Mutating a minibinder against NADH dehydrogenase I subunit F

The starting design is a helical minibinder of 76 residues that sets its fourth and fifth helices against bacterial NADH dehydrogenase I subunit F. All structures and binding outcomes here are computed, not measured.

Target: MKLAKYQEGLNALCFVDLLSLKNPSLRVKLDKSKNYNISCIEDKNLKASFCKCEIASVPFVLALLCKMSMDEFDDLDEGYLSAESCFGEEEALEILEFLKEAKCIIFDENLYQHKDFENIKYFLEKLCHKFNLLLICSNENEENLSIQNSFNALLELDNFDGTIIMQVPLRDKNLHCSSSFALIAKVKDEDKINLKINTQEFTTIVKINHDLKGTVALFDYESAGFAFSKAQVKVIK

Starting design: SSRFEEAAKTPENALAAVASARPEEEPEGLRATEELARGLSEEEKLRLRRLLRDEYSELIPNREYAKKIWRILSRK

A model of the two together, with the target as the first chain:
């Protein structure tokens, strides 16, 4: 399947976490269309209706949309798909109605690092074919996407309990965390901390962002992996 | 009686009680959720699922417990 580049005026269904930070020029172009964004984090700078889902749950959201619009997926367990994503039948019906007037789906470039990306690609292609949609990556690369002839059993989501870091471009190298993150991590605004993410370690300063919800913090660092990771946090005296 | 039974005066109070369960209370919390769901209309279950997602999910440290509550509230 060939990926397209976004053109102004195309109504878009987005699966992108904080698009306004990842691609500001695309965010501006979306101001001229009617859009939905399905994400675990509300993007208040994106002109889109927001539908919340769980971290990394995109394959379950997509599978639910496929199940509710295509007979070939009738054997999928709606209750399971909904529970894994916290994205219910009522939300799915709203999205399916919007897809009748949509022109494209925009997916997060970080989904290439999702362990179930093969299923994500399969379901995206099915929805784009069903609703006659362009498929666009958030980085607007126009590469060919290799898609399997069938889907595999949906892979179990990783555990995202506790203090979670989202890798995203920022203006600084501070840890921008929610109040909930700060409470769980036992940190205060302006604390100097050691931050361990997978095999990487950092020293940074805490900045509490009162507009950010969930047990999530934003941090700009180099990562080859999925954007969301558990972190170990220690205050430096 | 358990604190789940005492909280069951309203659907919202019952949800708040099960969402605040300590790890050792989670099996009883799931049983209480099953009993709660049996008495609810589809509209009430939808309201509770949205409340769970929007208000309580970030406060429940065990995501698998939260997903099980959601699944019980999703049964028709």
């Amino acid at each position: 399947m060939k990926l397209a580049k976004y053109q102004e005026g195309l109504n878009a269904l987005c699966f992108v976490d904080l698009l306004s930070l990842k691609n500001p020029s695309l965010r501006v172009k979306l101001d001229k269309s009617k859009n939905y964004n399905i994400s675990c984090i509300e993007d208040k700078n994106l002109k889109a209706s927001f539908c919340k889902c769980e971290i990394a749950s995109v394959p379950f959201v997509l599978a639910l949309l496929c199940k509710m619009s295509m007979d070939e997926f009738d054997d999928l367990d709606e209750g399971y798909l909904s529970a894994e994503s916290c994205f219910g039948e009522e939300e799915a019906l709203e999205i399916l109605e919007f897809l009748k007037e949509a022109k494209c789906i925009i997916f997060d470039e970080n989904l290439y690092q999702h362990k179930d990306f093969e299923n994500i690609k399969y379901f995206l292609e099915k929805l784009c074919h069903k609703f006659n949609l362009l498929l666009i990556c958030s980085n607007e690369n126009e590469e060919n996407l290799s898609i399997q002839n069938s889907f595999n059993a949906l892979l179990e989501l990783d555990n995202f309990d506790g203090t979670i870091i989202m890798q995203v471009p920022l203006r600084d190298k501070n840890l921008h965390c929610s109040s909930s993150f700060a409470l769980i991590a036992k940190v205060k605004d302006e604390d100097k901390i050691n931050l361990k993410i997978n095999t990487q370690e950092f020293t940074t300063i805490v900045k509490i962002n009162h507009d950010l919800k969930g047990t999530v913090a934003l941090f700009d660092y180099e990562s080859a992996g999925f954007a969301f990771s558990k972190a170990q946090v220690k205050v430096i005296k | 009686s358990s604190r789940f039974e005492e909280a069951a005066k309203t659907p919202e109070n019952a949800l708040a009680a099960v969402a605040s369960a300590r790890p050792e209370e989670e099996p009883e919390g799931l049983r209480a959720t099953e009993e709660l769901a049996r008495g609810l209309s589809e509209e009430e279950k939808l309201r509770l699922r949205r409340l769970l997602r929007d208000e309580y999910s970030e406060l429940i440290p065990n995501r698998e417990y939260a997903k099980k509550i959601w699944r019980i509230l999703s049964r028709k």

The site is largely acidic. Binder Arg49 pairs with target Glu90, and binder Arg50 and Arg53 with target Glu91. The binder's Arg63, Lys67, Arg71 and Lys76 form salt bridges with the target's Glu54, Glu84, Asp77 and Glu89, respectively. Amid these charges, binder Trp70 hydrogen-bonds to target Ser82 and rests against target Ala83, Cys86 and Phe87.

1. E64G removes a helix 5 glutamate that sits near the like charge of target Glu84. The mutation is predicted to be tolerated, without benefit, and is not kept. Gly64 only grazes target Asp161, and binder Glu58 loses its packing against target Gly214. Any relief from repulsion may be offset by glycine's poor helix propensity.

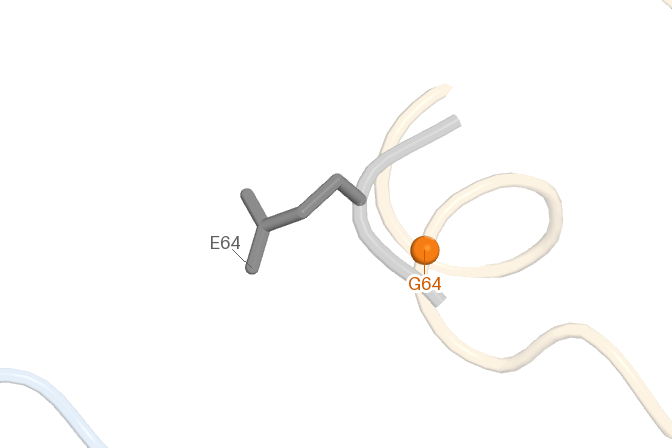
E64G, with the old side chain gray and the new residue orange; target residues, blue in close-ups, are too distant to be drawn. These views use one predicted model apiece and draw its polar contacts as dashes; the text counts only contacts that most of the models share.

2. N13S changes a helix 2 asparagine with no stable target contact. Predicted binding is essentially unchanged, so the starting design stays. Serine also makes no lasting contact, which probably explains the indifference, although binder Glu58 picks up a salt bridge to target Lys52.

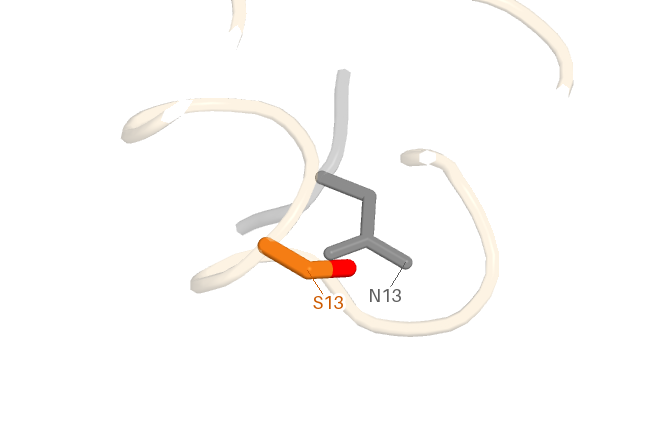
N13S, with no target residue near enough to draw.

3. K67Q/R71M neutralizes the helix 5 side chains that pair with target Glu84 and Asp77. The predicted effect is negative, and the candidate is dropped. It cannot be placed reliably on the target. Losing positive charge against an acidic surface is a plausible cause, though this pair alone cannot show which mutation matters.

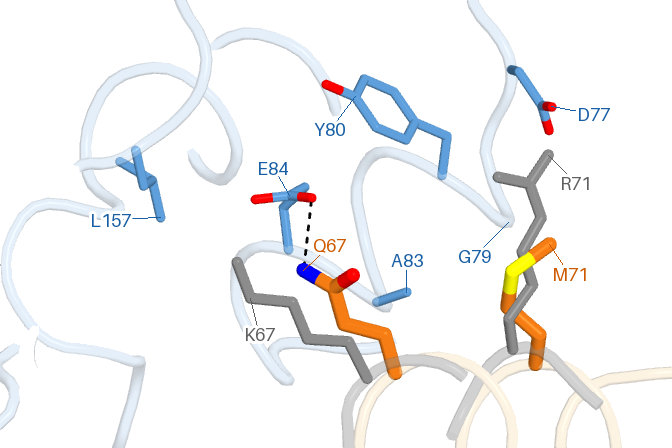
K67Q/R71M beside target residues including Asp77, Ala83 and Glu84.

4. R53K/E58D shortens two helix 4 side chains while preserving their charges. Binder Arg53 lies against target Lys52 and pairs with target Glu91, while binder Glu58 hydrogen-bonds to the backbone of target Gly214. This candidate is predicted to be advantageous and becomes the best design so far. Lys53 keeps the arginine's partners and adds hydrogen bonds to the target backbone at Lys52 and Cys86. Asp58 forms a salt bridge with target Lys52 and nestles against target Lys213 and Gly214. The shorter pair may fit more snugly, outweighing losses such as binder Arg50's salt bridge, but neither mutation can be credited alone.

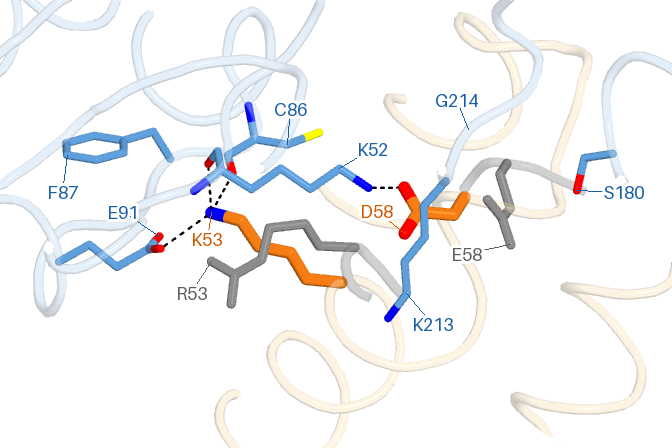
R53K/E58D among target residues including Lys52, Cys86, Glu91 and Gly214.

5. K67R/R71E alters helix 5, where Lys67 pairs with target Glu84 and Arg71 now leans on target Ala83. By the model, the candidate is less likely to bind, and it is set aside. Both new residues retain the packing, but Arg67 lacks the salt bridge, and binder Trp70 loses its hydrogen bond to target Ser82. These losses could be responsible, as could adding a carboxylate near an acidic surface.

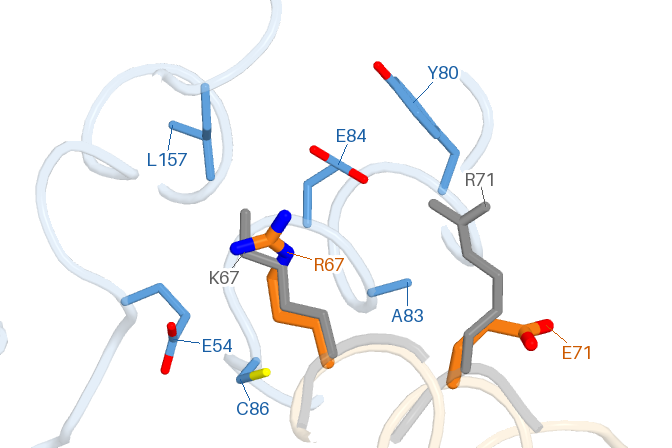
K67R/R71E with target residues including Glu54, Ala83, Glu84 and Cys86.

6. R38A trims a helix 3 arginine that has no persistent partner on the target. The predicted effect is positive, and the mutation joins R53K/E58D. Ala38 has no partner either, though binder Trp70 regains a hydrogen bond to the backbone of target Ser82. Alanine might stabilize the helix, but contacts at this position do not explain the gain.

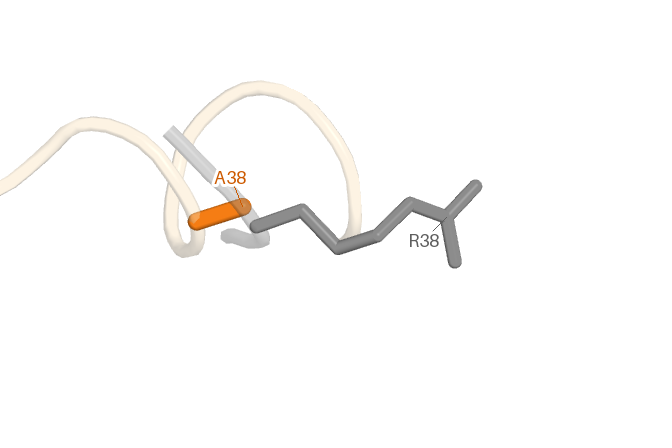
R38A, with no target residue within drawing distance.

7. D58S/E64A removes two carboxylates. Binder Asp58 pairs with target Lys52, and binder Glu64 uses its backbone to hydrogen-bond to target Asp161. The combination is predicted to be severely damaging and is discarded. Ser58 merely brushes the target, Ala64 makes no stable contact, and binder Pro61 loses a backbone hydrogen bond with target Gly162. Since glycine was tolerated at position 64, losing Asp58 is the likelier cause.

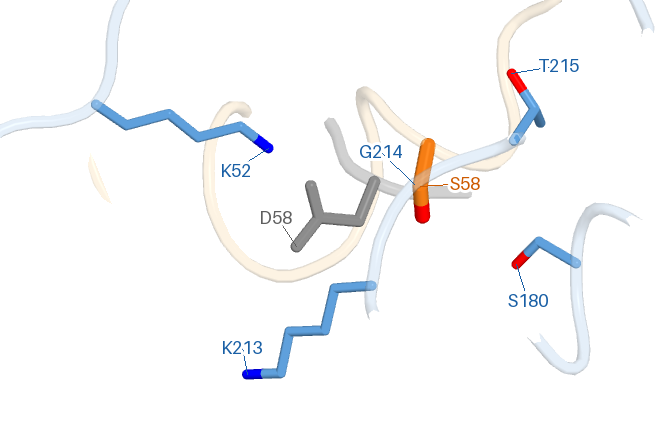
D58S near target Lys52, Ser180, Lys213, Gly214 and Thr215.

8. L46M/R50S changes helix 4, where Leu46 rests on target Glu90 and Arg50 currently has no steady partner. The predicted effect is strongly negative, so neither mutation is kept. Met46 still meets target Glu90, and Ser50 remains unengaged. Farther away, binder Arg63 trades its salt bridge with target Glu54 for contacts with target Phe160 and Thr215. The interface may have shifted, but the local contacts do not account for so large a loss.

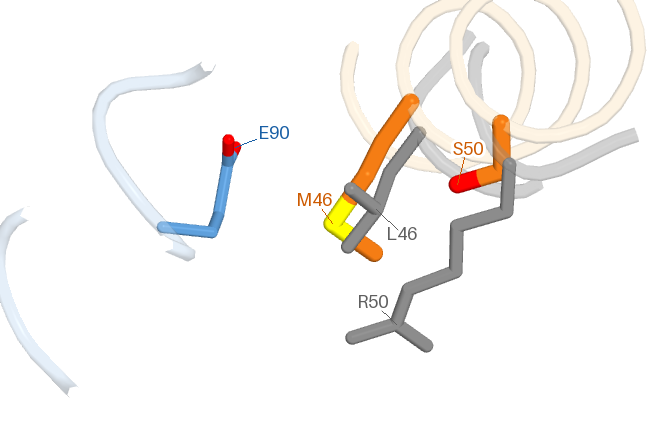
L46M/R50S alongside target Glu90.

9. P61D replaces the proline in the loop between helices 4 and 5, which shares a backbone hydrogen bond with target Gly162 and sits against target Ile184. The model makes this candidate far less likely to bind, and proline stays. Asp61 loses the hydrogen bond and only skims the surface. It probably sacrifices rigidity and nonpolar packing while bringing negative charge close to target Asp161.

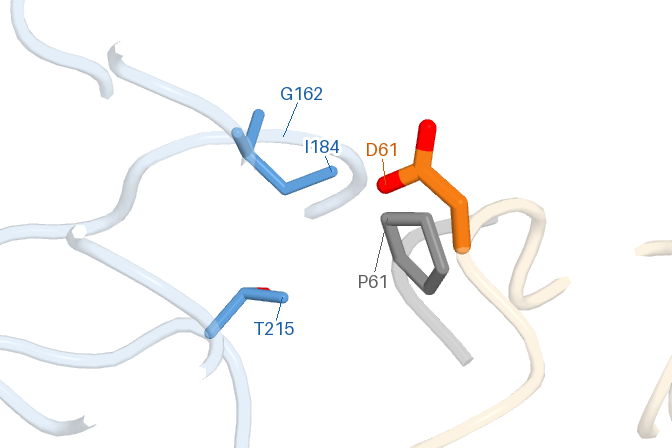
P61D beside target Gly162, Ile184 and Thr215.

10. A66V enlarges a helix 5 alanine that makes no consistent target contact. The mutation is predicted to be advantageous and is carried forward. Val66 lightly touches target Glu54 and Cys86, while binder Lys67 shifts some packing from target Cys86 to Ala83. The extra nonpolar bulk may fill a small gap, although such faint contacts make that uncertain.

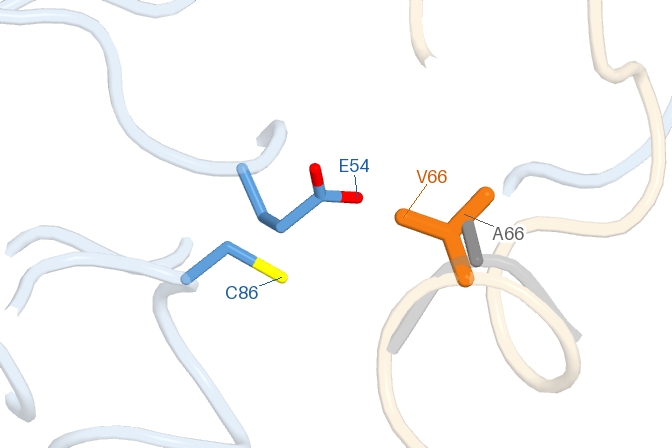
A66V next to target Glu54 and Cys86.

11. R63K swaps the helix 5 arginine that pairs with target Glu54 and whose backbone hydrogen-bonds to target Asp161. Against the best design so far, the predicted effect is negative, and arginine is retained. Lys63 preserves the backbone bond but not the salt bridge, suggesting that arginine's reach and broad guanidinium group matter beyond its charge.

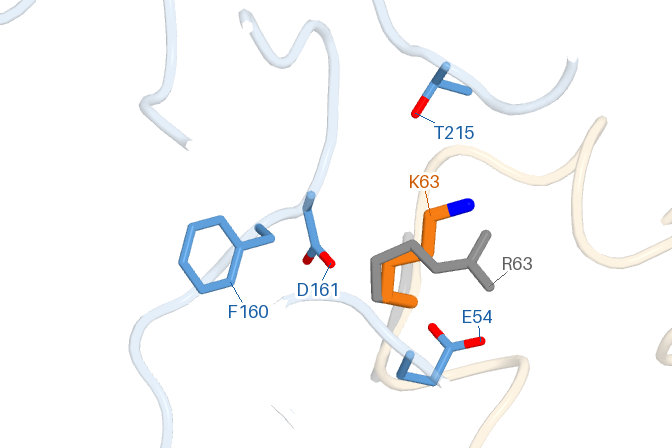
R63K with target Glu54, Phe160, Asp161 and Thr215.

12. K53R/P61G reverts the lysine that bonds to the target backbone at Lys52 and Cys86, and removes the proline lying against target Ile184. This candidate is predicted to be damaging and goes no further. Arg53 still pairs with target Glu91 but loses the bond to target Cys86. Gly61 holds its backbone bond with target Gly162 but gives up the packing. Either loss, or a floppier loop, could contribute.

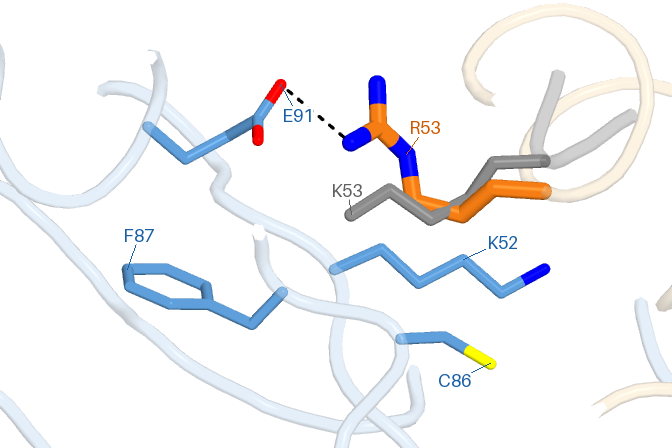
K53R among target Lys52, Cys86, Phe87 and Glu91.

13. R71M, now alone, replaces an arginine that pairs with target Asp77 and touches target Ala83. It is predicted to be tolerated, leaving the best design so far unchanged. Met71 maintains the packing without the salt bridge, so that charge pair appears dispensable. This points toward K67Q as the trouble in candidate 3, although the background differs.

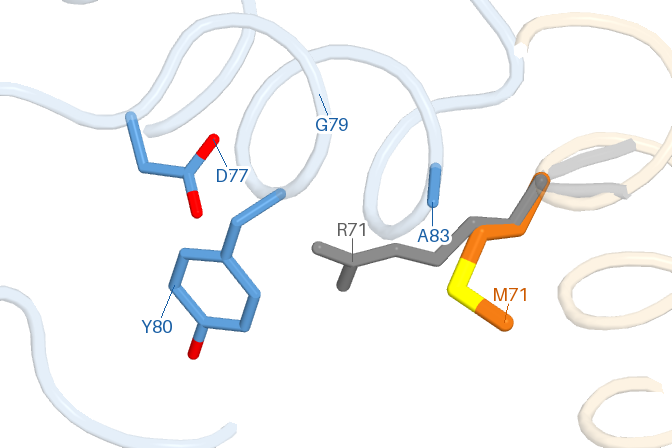
R71M beside target Asp77, Gly79, Tyr80 and Ala83.

14. R50H changes a helix 4 arginine that now just reaches target Glu90. By the model, binding is about as likely as before, and the mutation is not adopted. His50 has no stable contact, so arginine seems unnecessary here. The loss in candidate 8 could still reflect either Met46 or serine's weak support for a helix.

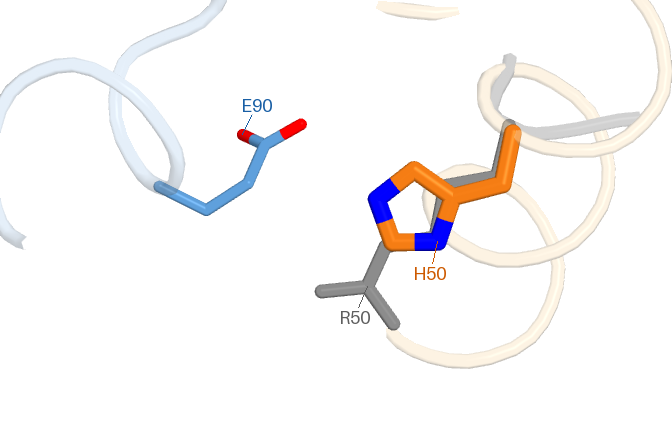
R50H near target Glu90.

15. R63P/R71K replaces the helix 5 arginines paired with target Glu54 and Asp77. The candidate is predicted to be highly damaging and is rejected. No dependable bound arrangement emerges. Proline is the likelier culprit, since it removes both the charge and the backbone NH at a position sensitive even to lysine, whereas position 71 accepted methionine.

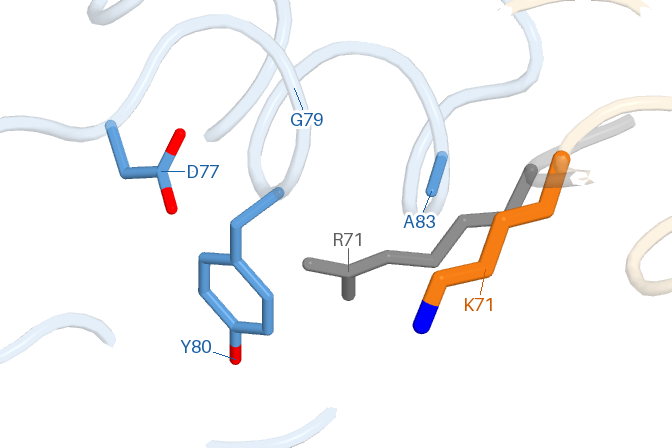
R71K with target Asp77, Gly79, Tyr80 and Ala83.

The best design overall is candidate 10, which carries R38A/R53K/E58D/A66V. It is predicted to be far more likely to bind than the starting design, and its interface is modelled with confidence.

Final design: SSRFEEAAKTPENALAAVASARPEEEPEGLRATEELAAGLSEEEKLRLRRLLKDEYSDLIPNREYVKKIWRILSRK

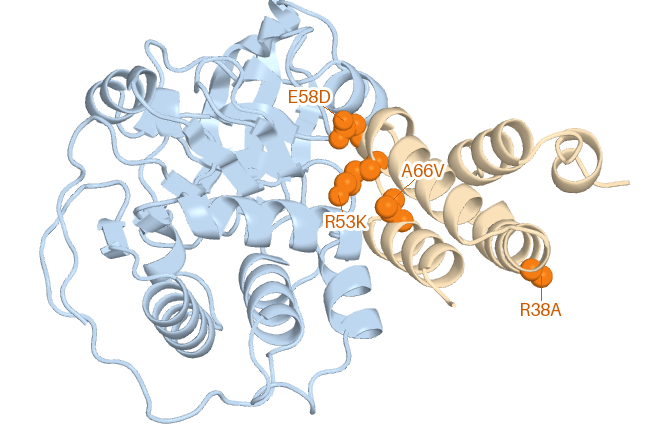
The final complex, with the target pale blue, the binder pale orange and the side chains that differ from the start as orange spheres.

Against this target, the predictions favor positive side chains of suitable shape: binder Arg63 for target Glu54, Lys67 for target Glu84 and Lys53 for target Glu91 and the nearby backbone. They also favor a short acid at binder position 58 facing target Lys52, and proline at 61 against target Ile184. The evidence for positions 53, 58 and 67 comes from paired mutations. Valine at 66 and alanine at 38 each help in the model despite little or no direct contact. The binder's Trp70, Arg49 and Lys76 also carry the modelled interface but were never varied, and its Leu46 is safest retained.

Binder positions 13, 50, 64 and 71 each accept at least one substitution. The predictions argue against removing the charges at 58 or 67, placing an acid at 61, or treating lysine and arginine as interchangeable.